Nanobody design against an anti-sigma factor antagonist

A helix-borne phenylalanine, close to two strand isoleucines and several charged side chains, marks this site on the target, an anti-sigma factor antagonist from Bacillota. All structures and binding outcomes here are computational estimates, and none has been measured.

Target sequence: MENKIEIIDEKEVVISPVGNIDFSNSQVLKKELLRFLEKGYQKFIIDFSEVESIDSSGLGKILLFHKRIKEKKGKLIIKNVKSNYIKNMFELIHLNKVIEIETELN

Starting nanobody: QVQLVESGGGSVQAGGSLRLSCAASGQISRIIWVGWFRQAPGKEREGVAALLLAVDLTYYADSVKGRFTVSLDNAKNTVYLQMNSLKPEDTALYYCAASRRRSLRVLPPSEYDYWGQGTQVTVSA

A model of the two together, with the target as the first chain:
């Protein structure tokens, strides 16, 4: 199932993956993120509301993208993490010290 | 109002190639997505390929990956679908469609609001 794409404006995009972020679908996510970055987008939100799991390949690509967007003075935000597995993993590795994680909107 | 006109359909033997064109006219400045869809007799319309115009991102159904390529000619306001290695299963009426939606999943036909009349592709064994 394809990611949901939401174009907020000329500089901001939200991408909402579904299910498991593994090797193959993280390649799709990486392609999307890098293409928007190449076209001058500066704020990126990855919406985890429908993400059930993420493996090291998926996490690695997100971290590499974070590095790339930081070089271009942009911002990456992860939001709506619902999976307790993912919450615990992100907490264990202290991902919030690297990437902004928005855990509650209200 | 948006008008979409497909062309380039025809009959071809399996293994052959065709290039479809979708010429857009009217109030096209706010179109965000262009998609290619197909409908075989007795089947539901399905997404084949799509293009996000502003950033030139392409998407393909699994059944056509590696065989079909979507591209844009901005000067002609025309989107192309290059279809290579055609199979009898690719026989269908092919439609071009457009969406102004800022939030969508890319391949479902329900996400697209403007449609052409279609061009027939027939692939013989």
């Amino acid at each position: 199932m394809e990611n949901k794409i939401e174009i907020i404006d000329e500089k901001e995009v939200v991408i909402s993956p579904v299910g498991n972020i593994d090797f193959s679908n993280s390649q799709v996510l990486k392609k999307e993120l890098l293409r928007f970055l190449e076209k001058g987008y500066q704020k990126f939100i990855i919406d985890f509301s429908e993400v059930e799991s993420i493996d090291s390949s998926g996490l690695g690509k997100i971290l590499l993208f974070h590095k790339r967007i930081k070089e271009k003075k942009g911002k990456l935000i992860i939001k709506n993490v619902k999976s307790n597995y993912i919450k615990n993993m992100f907490e264990l590795i202290h991902l919030n010290k690297v990437i902004e994680i928005e855990t509650e909107l209200n | 109002q948006v008008q979409l006109v497909e062309s380039g359909g025809g009959s071809v033997q399996a293994g052959g190639s065709l290039r479809l064109s979708c010429a857009a006219s009217g109030q096209i400045s706010r179109i965000i997505w262009v998609g290619w869809f197909r409908q075989a007799p007795g089947k539901e319309r399905e997404g084949v390929a799509a293009l996000l115009l502003a950033v030139d991102l392409t998407y393909y159904a699994d059944s056509v990956k590696g065989r079909f390529t979507v591209s844009l000619d901005n000067a002609k306001n025309t989107v192309y679908l290059q279809m290579n290695s055609l199979k009898p299963e690719d026989t269908a009426l092919y439609y071009c469609a457009a969406s102004r939606r800022r939030s969508l999943r890319v391949l479902p036909p329900s996400e697209y609001d403007y449609w052409g009349q279609g061009t027939q592709v027939t692939v013989s064994a």

Numbering runs sequentially along each chain and follows no antibody scheme. The binder's CDR2 loop lies against the target helix carrying that phenylalanine, F36, while CDR3 pairs backbone to backbone with target I5 and I7. Each candidate is made from, and compared with, the reference: the best design so far.

How do A54I and L104F affect the starting design?

Prediction: The candidate outperforms it in silico and becomes the reference. Binder I54 reaches target I7, where alanine had no steady contact. F104 keeps leucine's backbone hydrogen bond to target I5 and adds packing against I5 and I7, while binder W33 and L52 lose their respective contacts with those residues. The larger side chains may cover this hydrophobic patch better, though neither is tested alone.

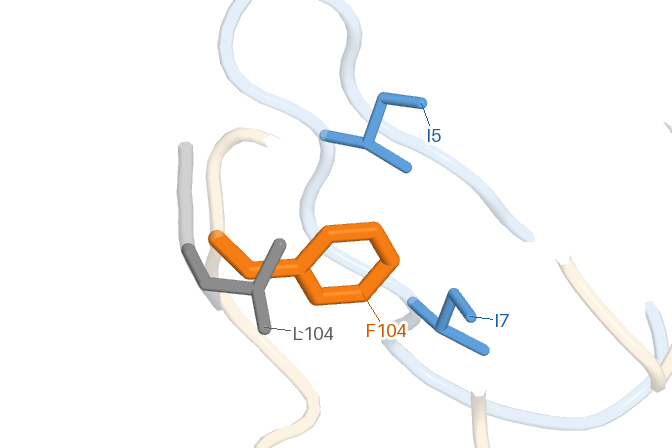
L104F beside target I5 and I7, with the old side chain gray, the new one orange and target residues blue. Each close-up shows one of several predicted models, with close polar atoms joined by dashes; the description keeps to bonds found in a majority of the models.

What follows from F104L with R105N?

Prediction: The calculation strongly disfavors the pair, and the reference stands. No reliable binding arrangement emerges. Asparagine lacks the reach and charge of the arginine that lies along target M1, E2 and K4, a plausible cost on top of losing the ring at 104.

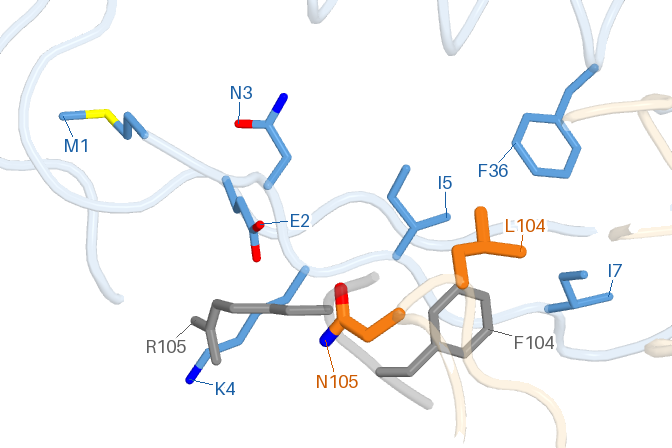
R105N and F104L near target M1, E2, K4, I5 and I7.

How does V55T with F104A fare?

Prediction: The predicted effect is positive, and both changes carry forward. Binder T55 keeps the backbone hydrogen bond to target R35 and the packing against R35 and F36, but leaves K39. A104 retains only its backbone bond. Elsewhere, binder W33 regains target I5, I54 reaches target Y41, and V106 meets target E2. These gains may offset the missing ring, which is evidently dispensable in this setting.

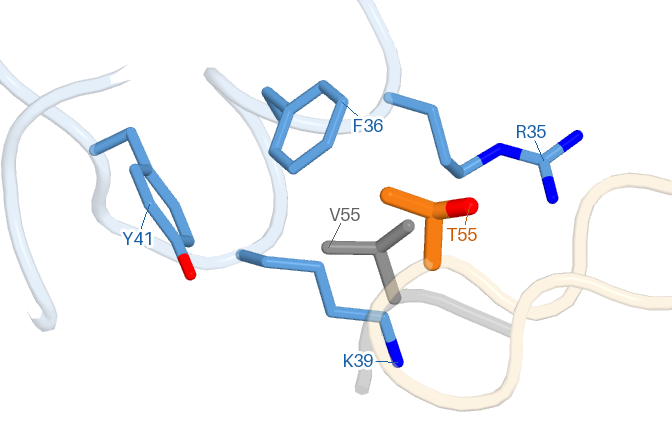
V55T beside target R35, F36, K39 and Y41.

What happens with W33F, R100S and A104F?

Prediction: This candidate is favored by the calculation and becomes the reference. Binder F104 again covers target I5 and I7, F33 gives up tryptophan's contact with I5, and I54 gains target F36. Position 100 has no steady contact before or after. A smaller residue at 33 may leave room for F104, but the three contributions cannot be separated.

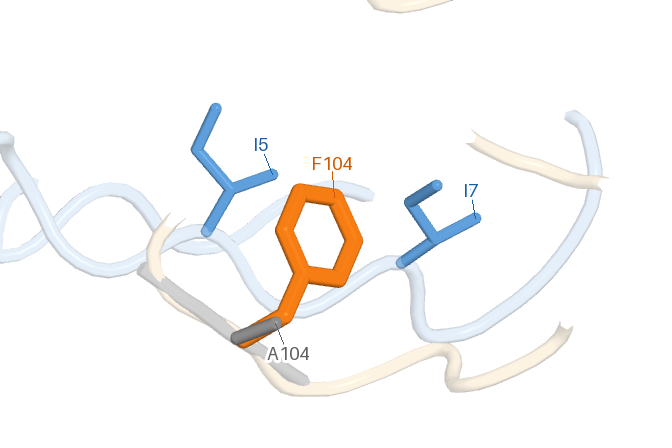
A104F beside target I5 and I7.

What do R102Y and S103N do?

Prediction: Together they underperform in silico and are dropped. Binder Y102 preserves the backbone bond and packing with target I7, and N103 still rests against target E6. Only binder I54's contact with target F36 disappears, so the contacts explain little.

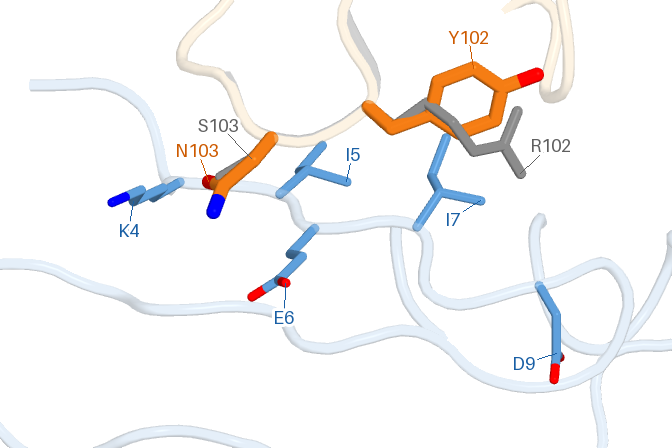
R102Y and S103N along target K4, I5, E6, I7 and D9.

How does R102V with F104Y compare?

Prediction: The predicted effect is strongly negative. Both backbone bonds survive, but binder residues 102 and 54 stop packing against target I7, and R105 loses its hydrogen bond to target E2. Valine may be too short, and tyrosine's hydroxyl may suit the hydrophobic patch poorly even though its ring stays in contact.

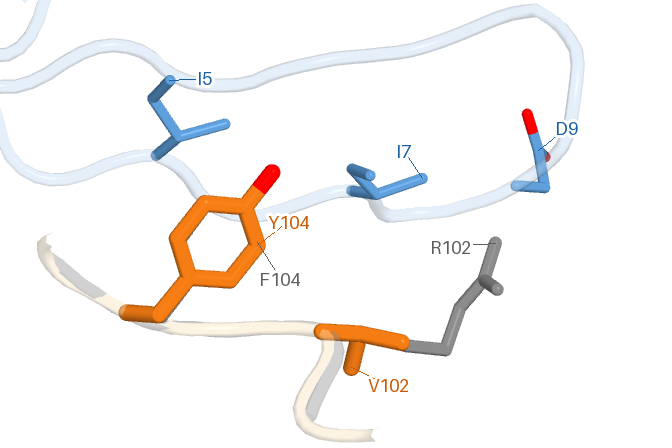
F104Y and R102V near target I5, I7 and D9.

What comes of D56P, R102E and L107Y?

Prediction: The candidate is heavily disfavored, and the calculation cannot place it with confidence. In the reference, binder D56 forms a salt bridge with target K39, and L107 rests on target E2. Proline removes that charge pairing, while glutamate at 102 could be repelled by target D9. Any of the three changes might contribute.

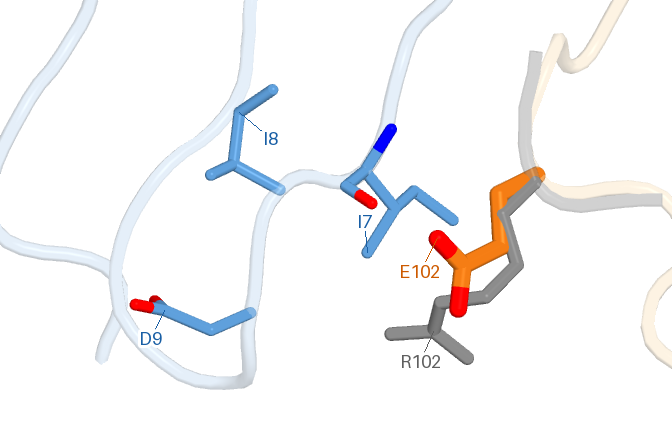
R102E laid onto the reference pose, beside target I7, I8 and D9.

What is the effect of R102I with L107T?

Prediction: It underperforms by a wide margin in silico. With no dependable model of the complex, the cause is uncertain. Both new side chains branch near the backbone and may fail to reproduce the packing of binder R102 against target I7 and L107 against target E2.

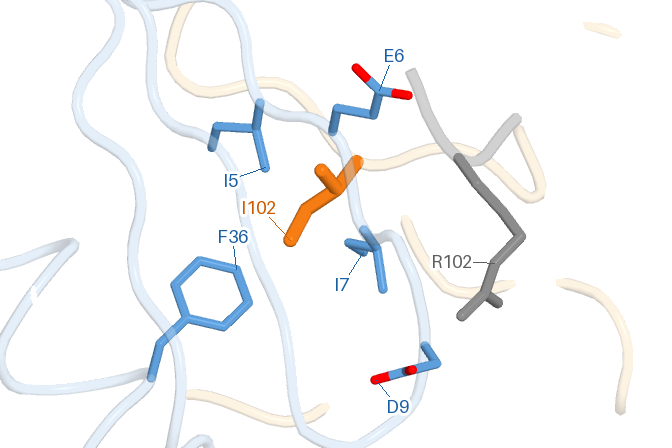
R102I laid onto the reference pose, near target I5, E6, I7, D9 and F36.

How do D56Q, L57W and P108K fare?

Prediction: The calculation strongly disfavors them. Binder Q56 loses the salt bridge to target K39 and only grazes R35. W57 keeps leucine's contacts with target K31, E32 and R35, and residue 108 still just brushes target E2. Binder I54 loses target I7 and F36, and F104 loses target I5, which binder Y59 now touches. Lost charge or added bulk may shift the hydrophobic center.

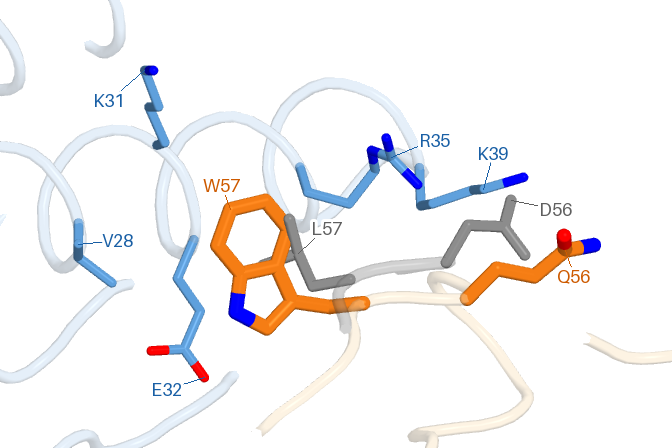
L57W and D56Q against target V28, K31, E32, R35 and K39.

What results from Y59N with F104Y?

Prediction: A large negative effect is predicted. Binder Y59 both hydrogen-bonds to target E32 and packs against it, whereas the shorter asparagine does neither. Y104 keeps phenylalanine's contacts and V106 gains a backbone bond to target E2, but I54 loses target I7 and F36. A looser hold on the helix is one plausible cause.

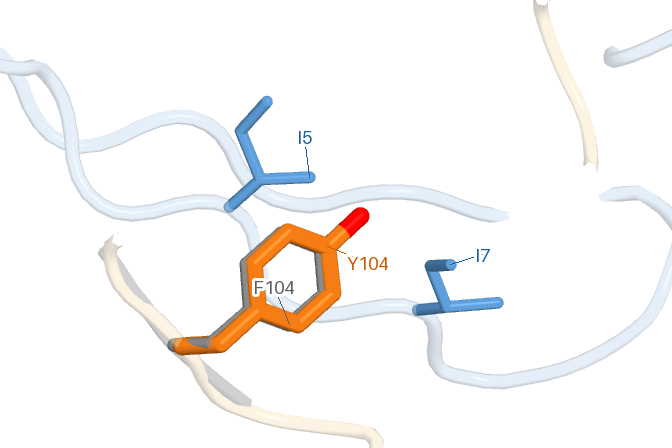
F104Y beside target I5 and I7.

How about D56T with Y59Q?

Prediction: This pair falls far below the reference in silico. Binder T56 has a backbone bond to target R35 in place of the K39 salt bridge, and Q59 merely skims target E2 and E32. Binder I54 again loses target I7 and F36. Polarity alone seems a poor substitute for aspartate's charge and tyrosine's ring.

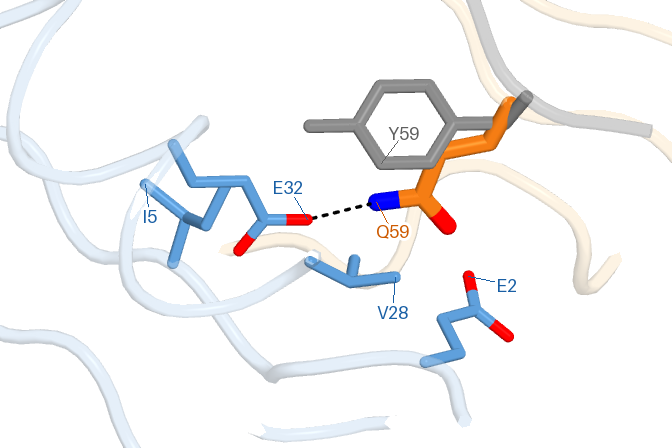
Y59Q near target E2, I5, V28 and E32.

What do L52K and R105E bring?

Prediction: They are strongly disfavored by the calculation, which finds no trustworthy bound pose. Lysine puts a charge where binder L52 meets target F36. Glutamate reverses the charge of binder R105, which pairs with target E50 and lies beside E2. Either mismatch could disrupt the interface.

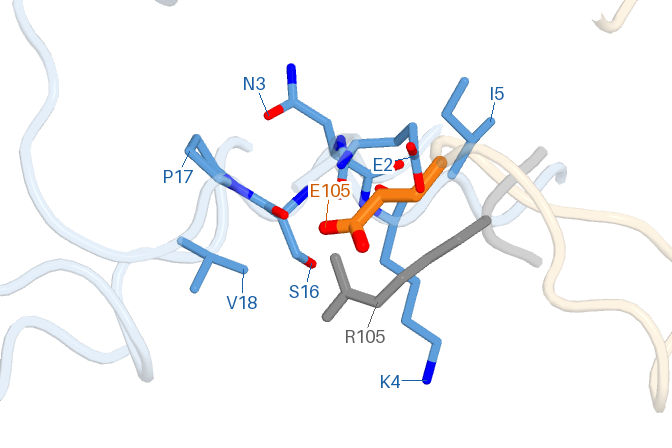
R105E laid onto the reference pose, near target E2, K4, I5, S16 and V18.

How does R102K with F104M perform?

Prediction: The predicted effect is negative. Both backbone bonds persist, but lysine loses arginine's packing against target I7, and methionine loses the ring's packing against target I5 and I7. Binder I54 also leaves target F36. Preserving charge and hydrophobicity appears insufficient when the shapes differ.

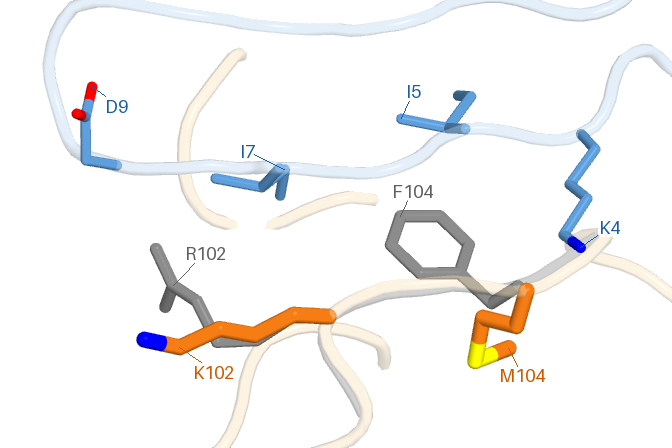
F104M and R102K beside target K4, I5, I7 and D9.

What follows from F104I, R105P and P108R?

Prediction: The candidate greatly underperforms in silico. Binder I104 keeps only its backbone bond. P105 still touches target E2 but loses arginine's other contacts, including the E50 salt bridge, and binder D56 and I54 part from target K39 and F36. A new salt bridge from binder R108 to target E2, with added packing by binder F33 and L57, apparently cannot compensate.

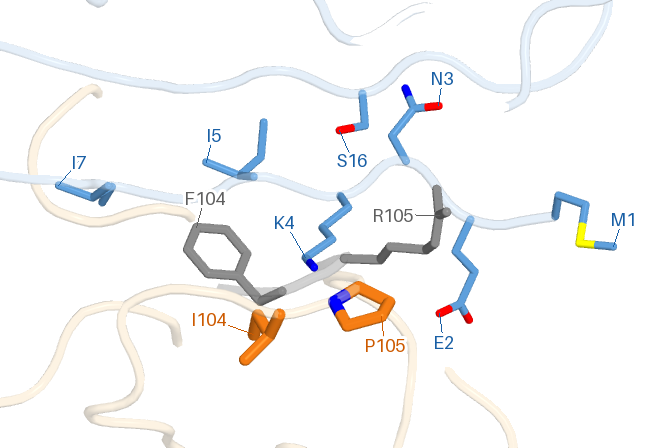
R105P and F104I near target M1, E2, K4, I5 and I7.

What happens with L52V and P108L?

Prediction: The predicted effect is about neutral, and the reference stays. The shorter binder V52 no longer reaches target F36, and L108 loses proline's faint touch on target E2. Binder I54 and F104 also lose target I7. The contacts do not explain why these losses cost so little.

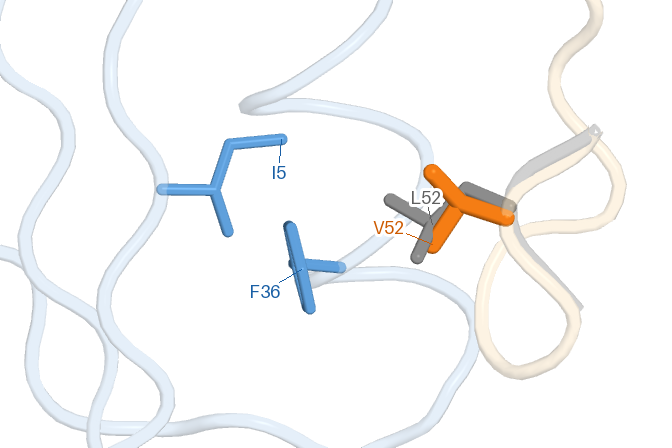
L52V beside target I5 and F36.

How does S103G with L107Y compare?

Prediction: The calculation disfavors the pair, and neither change is kept. Binder G103 only brushes target I5 and E6, where serine packed against E6. Y107 maintains contact with target E2, while I54 loses target I7. Glycine's flexibility may loosen the paired strand, although it is not tested alone.

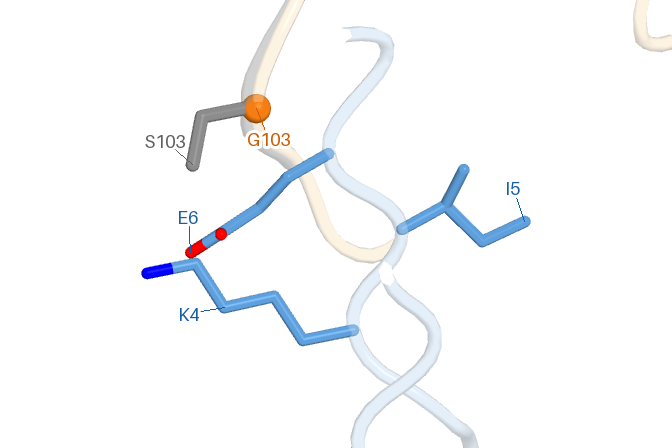
S103G beside target K4, I5 and E6.

The best design overall is the fourth candidate, carrying W33F, A54I, V55T, R100S and L104F. It far outperforms the start in silico, and its interface is predicted with confidence.

Final nanobody: QVQLVESGGGSVQAGGSLRLSCAASGQISRIIFVGWFRQAPGKEREGVAALLLITDLTYYADSVKGRFTVSLDNAKNTVYLQMNSLKPEDTALYYCAASSRRSFRVLPPSEYDYWGQGTQVTVSA

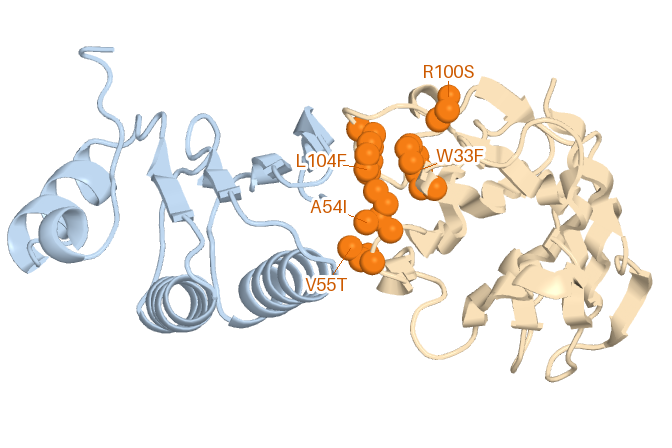
The final complex, with the target pale blue, the binder pale orange and side chains that differ from the start shown as orange spheres.

The predictions favor a binder that pairs its backbone at 102 and 104 with target I7 and I5, then covers the adjoining hydrophobic surface: F104 over both isoleucines, and I54 against target I7, F36 and Y41. In CDR3 they also favor arginine's reach at 102, serine at 103, leucine at 107, and a long, positive R105 toward target E2 and E50. Along the target helix, they favor a small T55 and an aliphatic L57, an acidic D56 facing target K39, and Y59's ring and hydroxyl against target E32.

Binder positions 52 and 108 tolerate valine and leucine, and alanine at 104 appears in one favored combination. The predictions argue against combinations that replace either interface arginine, remove the charge at 56 or the ring at 59, put a charge at 52, or add a hydroxyl to F104. Because every candidate combines changes, each preference at a single position remains an inference.